A tryptophan on a helix, with methionine and isoleucine side chains toward one end and a glutamate toward the other, marks this site on a phytoene synthase from Sphingomonadales. The binder is a nanobody. Every structure and every shift in binding described here comes from computation, not experiment.

Target: MNAVLDLDPPTRLAIAYARSDIRSAFALLLQIDNRFADILRNSREPMIAQIKMAWWREAFASAAETRPKGEPLLQALNETGGRIPLSALEALASAWEHLLGHEQFSQEAIDTHSELRAEAIFKTYATWMGSMDDMHPIGRSWAFETLRMGFPERFADCTMPSAPLPKARALRPLSILTMSVRTGSGLRLILHALTGV

Starting nanobody: QVQLVESGGGMVQPGGSLRLSCAASGFTVRSYWMSWVRRAPGKGPEWVSVIWSDTTRASYADSVEGRFTISRDNAKNTLYLQMNSLKPEDTALYYCARIDGPDTIEGGDYWGQGTQVTVSS

Here is the predicted structure of the unmutated complex.
């Protein structure tokens, strides 16, 4: 089964706008992010969720030929040829680990989570595109809103500043992700993807 | 062709000890995280312990921490669970499981038949 089809339509649109040579690596980062969200969502015991995260960290740190064969995302990781830096995968794991064991997310926990996901996904993509622009502000905004939408019952009155979307076409996948949490209109999102505005 | 065969269960008095074995075939135990899972009568599966691949690192459910020890013998391709200070609430059917991914830590596609442990006075 194509694991990209498990991602929501706006995320698939962002992936489709990625440059072809990094598209599968970008999709994989977003798939792993979604899998970690599922660990938080579906694990009733914080210790089990922590053990699942430890399994992922060990797998990420392992040589490709020694990784377990039964996890499709690890097979996909093997196929990226090291394109995704270990530091990005570790930042992503740390982001979700930081939320484990909390019935309600504090502002500090949300800030740390959002920074780490921005680092793991938005900075990594910008680096692949050779951009020197700081994508953390929009990455934090995207991470905050996706977290709030995914775990609304765990949010107190928490906030995250919005930030201007990048205008460069090379960064369009990041602006699509971010616009997708700012608008409820699929038409508006498609027009943004096509035009940049 | 993956098979797991649990053995070593039995009846024991509270405070007693048992060692469960899990003979594996069709794969190398060293290469996988392995776990023990149990099912008490009328209950769903409960994770007991996990051992990480190619190390002695292990984690335990709170209910068994300090009493149970998971281990493996790579030469015999066998996983073990040493159970000490047994309590009536440890009464269950015990399974070993191969961990192919994190979703299988609490039980997965590769289970054995199980071995019954009964703790009663």
């Amino acid at each position: 089964m194509n694991a990209v089809l498990d991602l929501d339509p706006p995320t698939r649109l962002a992936i489709a706008y990625a440059r072809s040579d990094i598209r599968s690596a970008f999709a994989l980062l977003l798939q792993i992010d979604n899998r970690f969200a599922d660990i938080l969502r579906n694990s009733r015991e914080p210790m089990i969720a922590q053990i699942k995260m430890a399994w992922w960290r060990e797998a990420f740190a392992s040589a490709a030929e020694t990784r377990p064969k039964g996890e499709p995302l690890l097979q996909a990781l093997n196929e990226t040829g090291g394109r995704i830096p270990l530091s990005a995968l570790e930042a992503l794991a740390s982001a979700w680990e930081h939320l484990l064991g909390h019935e309600q997310f504090s502002q500090e926990a949300i800030d740390t989570h959002s920074e780490l996901r921005a680092e793991a996904i938005f900075k990594t993509y910008a680096t692949w595109m050779g951009s020197m622009d700081d994508m953390h502000p929009i990455g934090r905004s995207w991470a905050f809103e996706t977290l709030r939408m995914g775990f609304p019952e765990r949010f107190a009155d928490c906030t995250m500043p919005s930030a201007p979307l990048p205008k460069a076409r090379a960064l369009r996948p990041l602006s699509i992700l971010t616009m997708s949490v700012r608008t409820g209109s699929g038409l508006r999102l498609i027009l943004h993807a096509l035009t940049g505005v | 062709q993956v098979q797991l065969v649990e053995s070593g269960g039995g009846m024991v008095q509270p405070g007693g000890s048992l060692r469960l074995s899990c003979a594996a075939s069709g794969f190398t135990v060293r290469s996988y995280w392995m776990s023990w899972v149990r099912r008490a009568p009328g209950k769903g599966p409960e994770w007991v312990s996990v051992i990480w691949s190619d190390t002695t690192r292990a984690s335990y459910a709170d209910s068994v921490e300090g009493r149970f020890t998971i281990s493996r013998d790579n030469a015999k391709n066998t996983l073990y669970l040493q159970m000490n200070s047994l309590k009536p609430e440890d009464t269950a059917l015990y399974y070993c499981a191969r961990i192919d991914g994190p979703d299988t830590i609490e039980g997965g596609d590769y289970w054995g038949q199980g071995t019954q442990v009964t703790v009663s006075s």

Numbering runs sequentially along each chain, not by an antibody scheme. At the start, the nanobody's framework W47 lies against target M47, I48 and I51, while W33 in CDR1 covers target A54, W55 and E58. CDR2 meets the same helix, with R57 forming a salt bridge to target E58. CDR3 sets P102 against target K52, W55 and W56, and I105 against I51 and K52. Each round starts from the best design so far.

Round 1 makes S59G/G101A/D103A, and the modelled interaction gets weaker. S59 in CDR2 had rested on target I51; in CDR3, G101 had grazed target W55 and E71, and D103 had no regular partner. The variant cannot be placed reliably. Losing the serine contact or restricting the backbone at the glycine could be responsible, but the effects cannot be separated. The starting design stays.

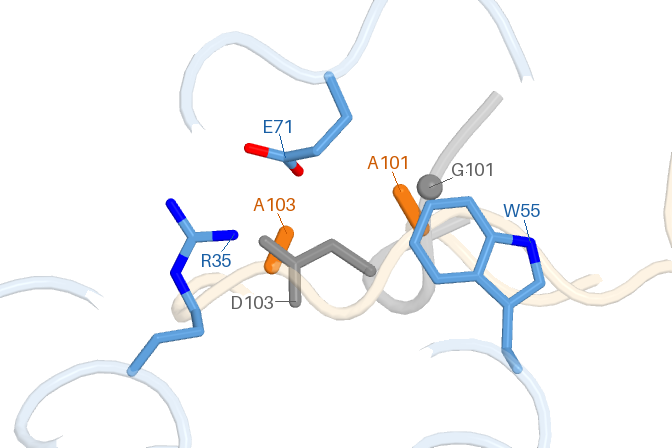
Binder changes D103A and G101A near target R35, W55 and E71, with old side chains gray, new ones orange and target residues blue. Here and below, any dashes link polar atoms that lie close in one sampled model; some don't hold up in repeat predictions, and the text doesn't count them.

With E106P in round 2, the modelled interaction becomes much stronger. This CDR3 glutamate had touched target I48 and formed a salt bridge with K52. Proline gives up the bridge and keeps I48. Binder I105 now reaches target W55, although binder W47 loses I48 and P102 loses K52. A compact apolar ring probably suits the isoleucine better than a carboxylate does, and it may also steady the loop. E106P is carried forward.

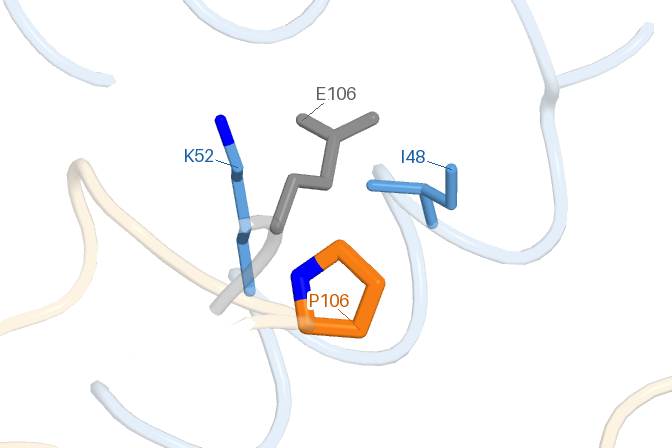
Binder E106P beside target I48 and K52.

Round 3, S53H/P102N/P106W, leaves the modelled interaction much weaker. S53 in CDR2 had hydrogen-bonded to target E58, P102 had lain against target W55 and W56, and P106 against I48. No dependable pose emerges. An amide is a doubtful replacement for an apolar ring against tryptophans, and the other two changes add considerable bulk, so any of them could contribute. None is kept.

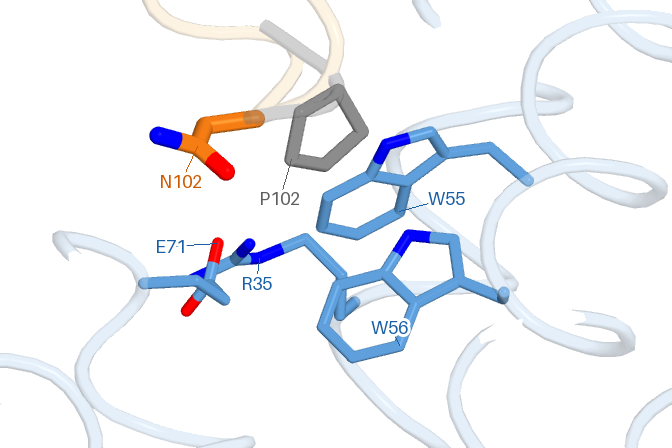
Binder P102N with target R35, W55, W56 and E71.

In round 4, D54A/R57K/T104S strengthens the modelled interaction. Binder D54, in CDR2, had put a negative charge close to target E58. The alanine instead nestles against that glutamate and hydrogen-bonds to it through the backbone. Binder R57 had already lost its initial salt bridge, and neither position 57 nor 104 holds a contact before or after. Relief of charge repulsion is the likeliest explanation, though it is not tested alone. All three changes are retained.

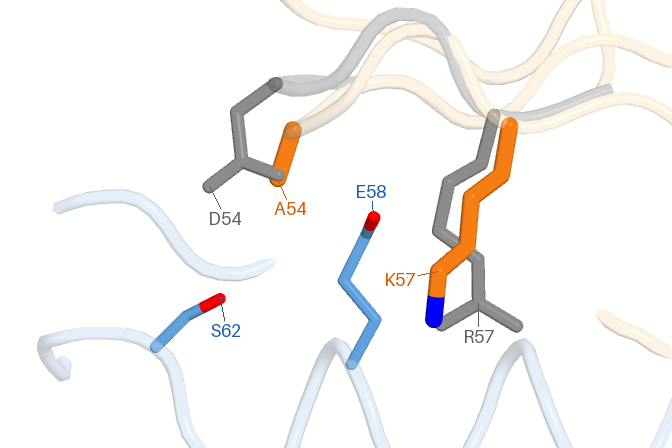
Binder D54A and R57K near target E58 and S62.

Round 5 brings A54L/T55S/P102A and a weaker modelled interaction. Leucine loses both of the alanine's interactions with target E58, and serine drops the threonine's faint touch there. Binder A102 still meets target W55 and W56. There is new packing on target I48 and I51, but binder D103 also comes near the like-charged target E71. The cost may lie in either loop, and the variant is set aside.

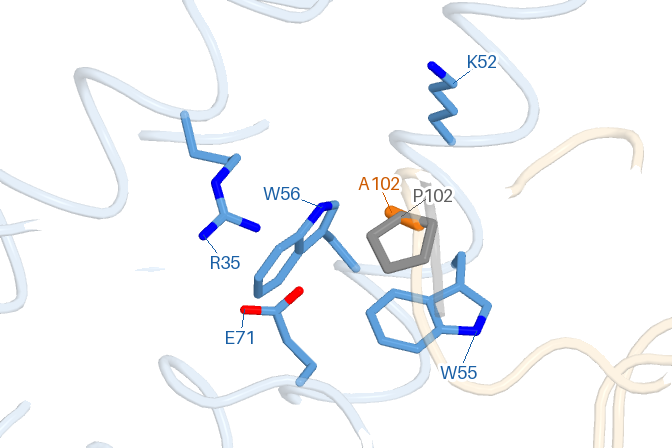
Binder P102A among target R35, K52, W55, W56 and E71.

D109G is the only change in round 6, and the modelled interaction weakens. Neither residue at this CDR3 position keeps contact with the target, and binder W47 even regains target I48, so the contacts do not explain the loss. Glycine may loosen the loop. D109 stays.

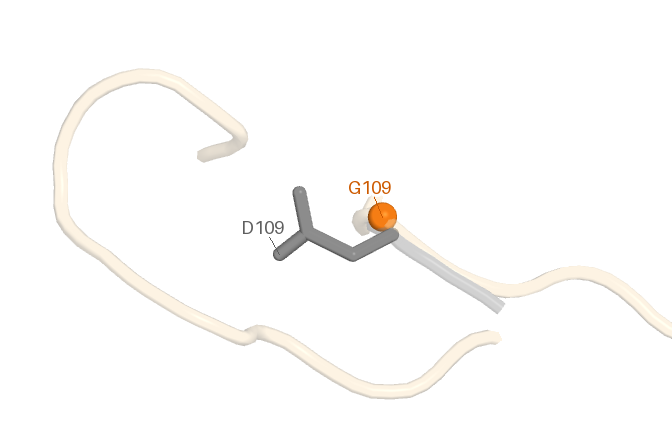
Binder D109G, with no target residue near enough to draw.

After S53N/T55H/S59L in round 7, the modelled interaction is much weaker. In place of the serine's hydrogen bond, N53 only brushes target E58, and binder A54 loses its hold on that glutamate too. H55 is as peripheral as the threonine was. L59 still lies on target I51, now joined by binder V50. This suggests a disturbed fit of CDR2 around E58, without singling out one change. All three are dropped.

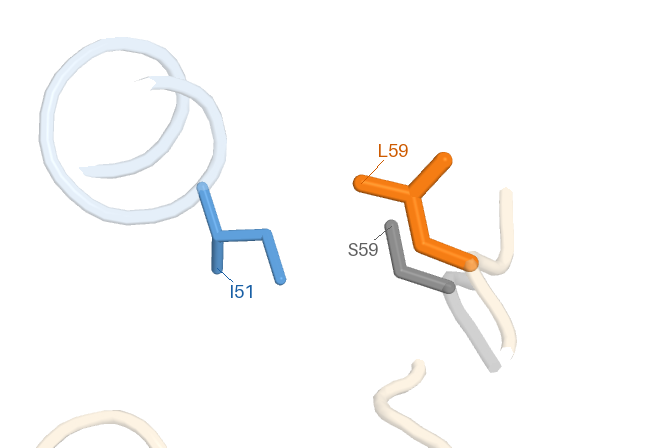
Binder S59L against target I51.

Round 8 swaps isomers with I105L, which weakens the modelled interaction. Leucine meets the same target residues, I51, K52 and W55, and binder W52 gains a contact with target E58. No lost partner accounts for the result. Perhaps the β-branched isoleucine fits this surface more closely or restrains CDR3 better. I105 is retained.

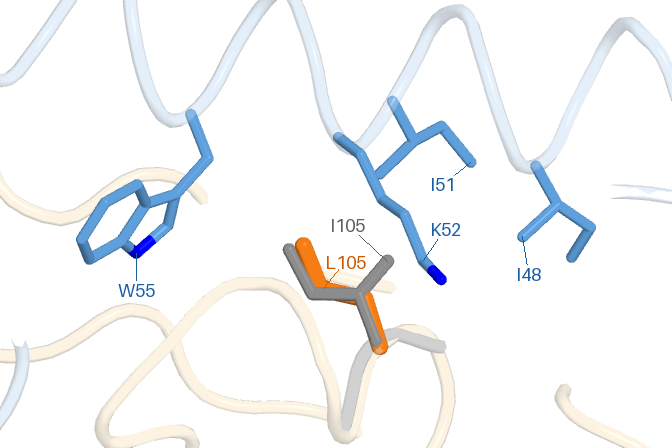
Binder I105L with target I48, I51, K52 and W55.

Round 9 combines W52R/A54M/D103E, and the modelled interaction comes out weaker. Binder W52 had packed against target A54, whereas arginine only skims A54 and E58. Binder M54 loses the alanine's grip on E58. In the best design so far, D103 forms a salt bridge with target R35; the longer glutamate makes only glancing contact with R35 and K52, so matching the charge does not preserve the bridge here. Any of these losses may count, and the variant is discarded.

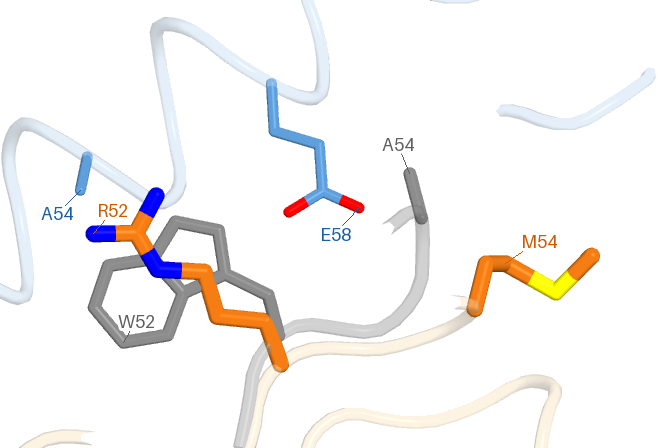
Binder W52R and A54M facing target A54 and E58.

The single change S53D in round 10 makes the modelled interaction much weaker. The hydrogen bond to target E58 disappears, and binder D103 moves close to target E71. A serine hydroxyl can donate a hydrogen bond to a carboxylate, while a charged aspartate cannot and is repelled. That is the probable cause, and the earlier histidine and asparagine variants are consistent with a need for small size as well. S53 stays.

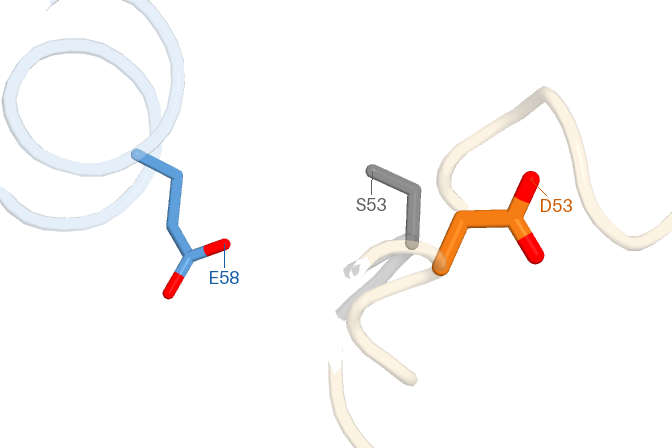
Binder S53D next to target E58.

Round 11 tries A54R/P102V/P106H, and the modelled interaction weakens sharply. The nanobody adopts a different pose. R54 finds no lasting partner, although its charge complements target E58. V102 keeps target W55 but loses W56, and H106 leaves target I48. With the whole binder displaced, these losses could be either causes or consequences. The changes are not kept.

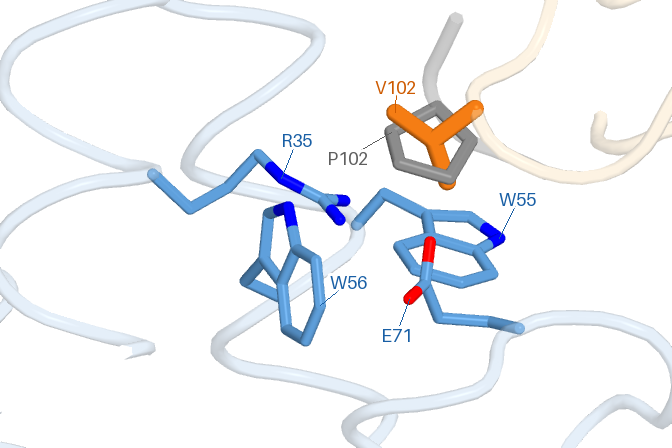
Binder P102V near target R35, W55, W56 and E71.

A54R/T55A/D103G, in round 12, gives a much weaker modelled interaction. Arginine again fails to engage target E58, and binder A55 loses the threonine's light contact with it. G103 makes a backbone hydrogen bond to target K52 but has no side chain to bridge to R35. The new bond apparently cannot offset the losses in both loops, and the best design so far stands.

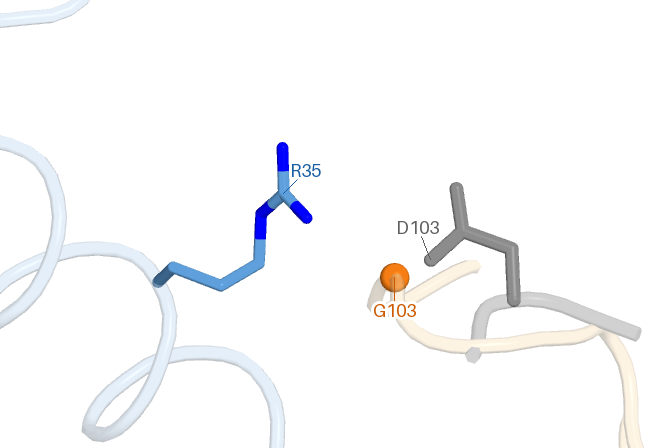
Binder D103G and target R35.

In round 13, P102S alone greatly weakens the modelled interaction. The proline had sat against target W55 and W56, and with serine the nanobody has no trustworthy placement. Proline rings stack well on aromatic faces and restrict the backbone, whereas serine is polar and more flexible. Since alanine kept both tryptophan contacts in round 5, apolar character probably matters alongside rigidity. P102 remains.

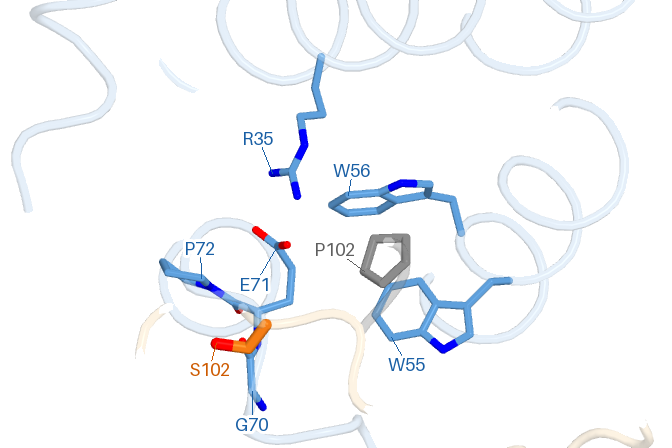
Binder P102S, laid onto the earlier design's pose, with target residues including W55, W56 and E71.

Round 14 introduces V29F, and the modelled interaction gets stronger. Neither side chain at this CDR1 position holds a target contact, but its neighbours gain some. Binder S31 hydrogen-bonds to the backbone of target T66, Y32 settles on target P68, and W33 reaches target I51. Phenylalanine is common here in antibody domains, where it tucks beneath CDR1, so it plausibly works by shaping the loop from within. V29F is carried forward.

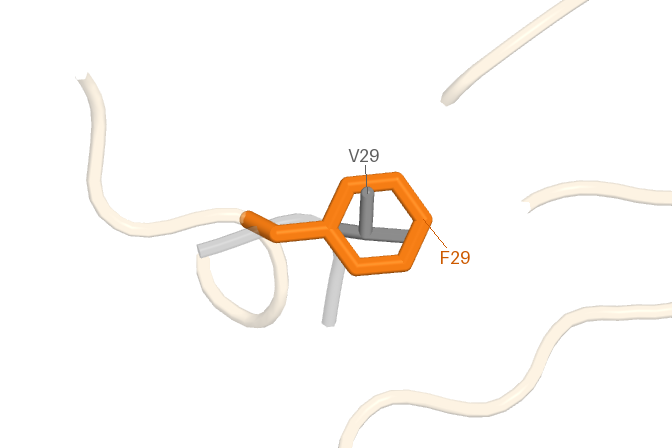
Binder V29F, with the old binder laid onto the new pose and no target residue close enough to show.

With D103W in round 15, the modelled interaction becomes much weaker. The aspartate had paired with target R35, and the variant has no well-defined pose. Tryptophan removes the charge and adds a large ring, either of which could upset CDR3. D103 is kept.

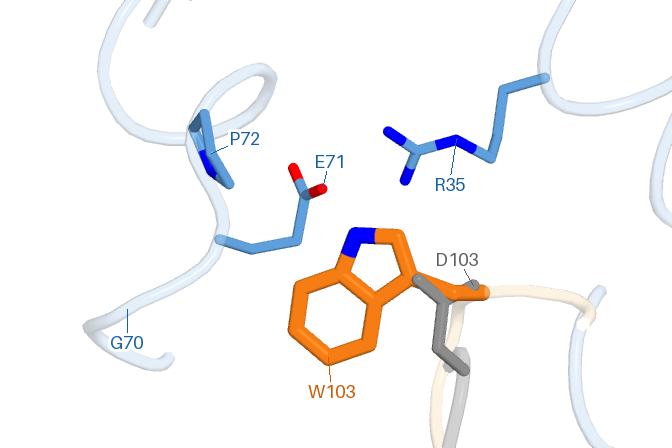
Binder D103W near target R35, G70, E71 and P72.

Round 16 tests W52R by itself, and the modelled interaction is essentially unchanged. The tryptophan's packing on target A54 and E58 gives way to marginal contacts, and binder V50 loses target I51. These contacts seem to contribute little, or the positive charge near E58 may compensate. The loss in round 9 therefore more likely came from its other changes, although that design lacked F29. With nothing gained, W52 stays.

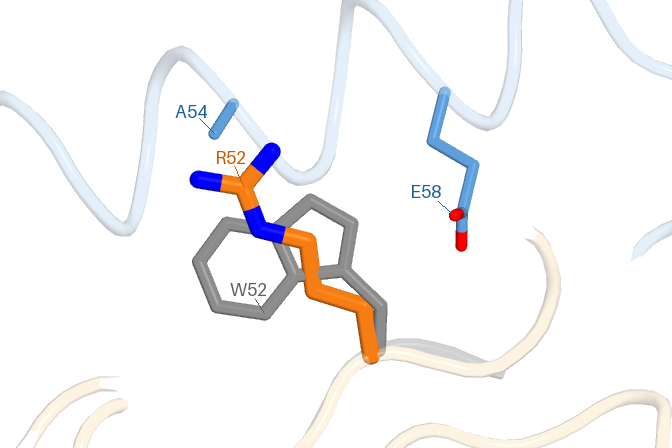
Binder W52R beside target A54 and E58.

Round 17, R30Y/I105T/P106N, produces a much weaker modelled interaction. Position 30 has no regular partner either way. T105 loses the isoleucine's contacts with target I51, K52 and W55, and N106 leaves I48. The pose shifts, bringing framework V37 and P45 onto target M47 and moving binder W33 from target A54 to K52, while CDR1 lets go of target T66 and P68. Two polar replacements facing a largely hydrophobic surface are the likely trouble, though neither is isolated. The variant is dropped.

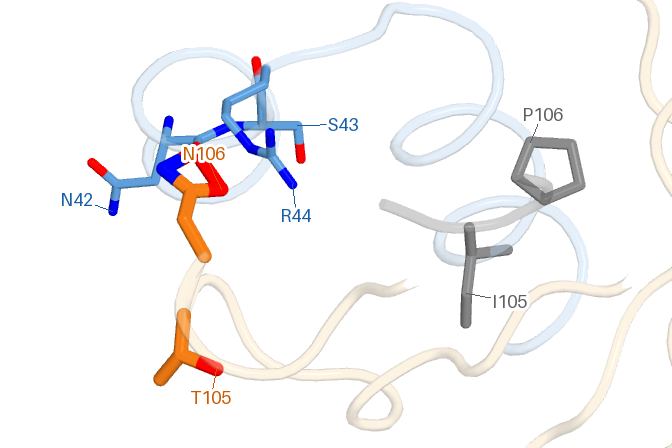
Binder I105T and P106N near target N42, S43 and R44, with the old binder laid onto the new pose.

R30G/Y32H/P102L follows in round 18, and the modelled interaction gets much weaker. Binder Y32 had rested on target P68 and hydrogen-bonded to the backbone of K69; histidine does neither. P102 had by now reached target K52, W55, W56 and E71, of which leucine keeps only W55 and E71. G30, like the arginine, holds no contact. The pose is different, and a shorter aromatic, a bulkier residue at 102 or a looser CDR1 could each be involved. None is retained.

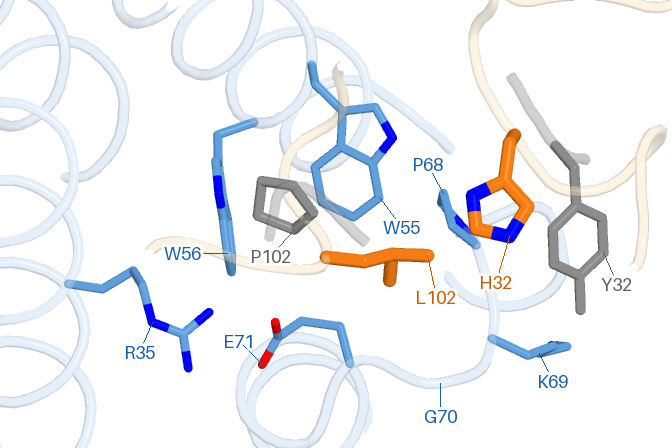
Binder P102L and Y32H with target residues including W55, W56, P68 and K69.

The best design overall comes from round 14 and carries V29F/D54A/R57K/T104S/E106P. Its modelled interaction is much stronger than that of the starting nanobody, and its interface is predicted with confidence.

Final nanobody: QVQLVESGGGMVQPGGSLRLSCAASGFTFRSYWMSWVRRAPGKGPEWVSVIWSATTKASYADSVEGRFTISRDNAKNTLYLQMNSLKPEDTALYYCARIDGPDSIPGGDYWGQGTQVTVSS

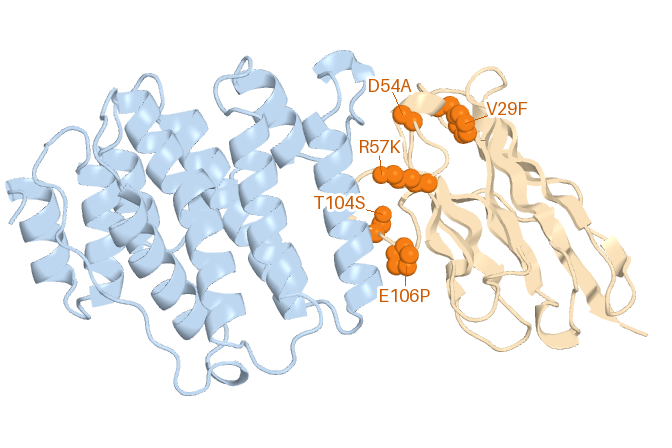
The whole final complex, with the target pale blue, the binder pale orange and side chains that differ from the start as orange spheres.

The predictions favor closely fitted apolar side chains along the target helix from M47 to W56. In CDR3, that means proline at 102 against target W55 and W56, isoleucine at 105 over I51, K52 and W55, and proline at 106 on I48, even at the price of a salt bridge. Binder W33 and W47 also cover this helix, though neither was varied.

Around that core, the favored binder offers target E58 a serine at 53 with a small, neutral alanine at 54, and offers target R35 an aspartate at 103. Phenylalanine at 29 appears to help binder S31 and Y32 meet the target loop from T66 to K69, while binder position 52 tolerates arginine. The predictions argue against acidic residues near target E58, bulk at binder 53, 54 or 103, and polar replacements at 102, 105 or 106, although several of these were seen only in combination. They also discourage glycine at 109, even though that position holds no contact with the target.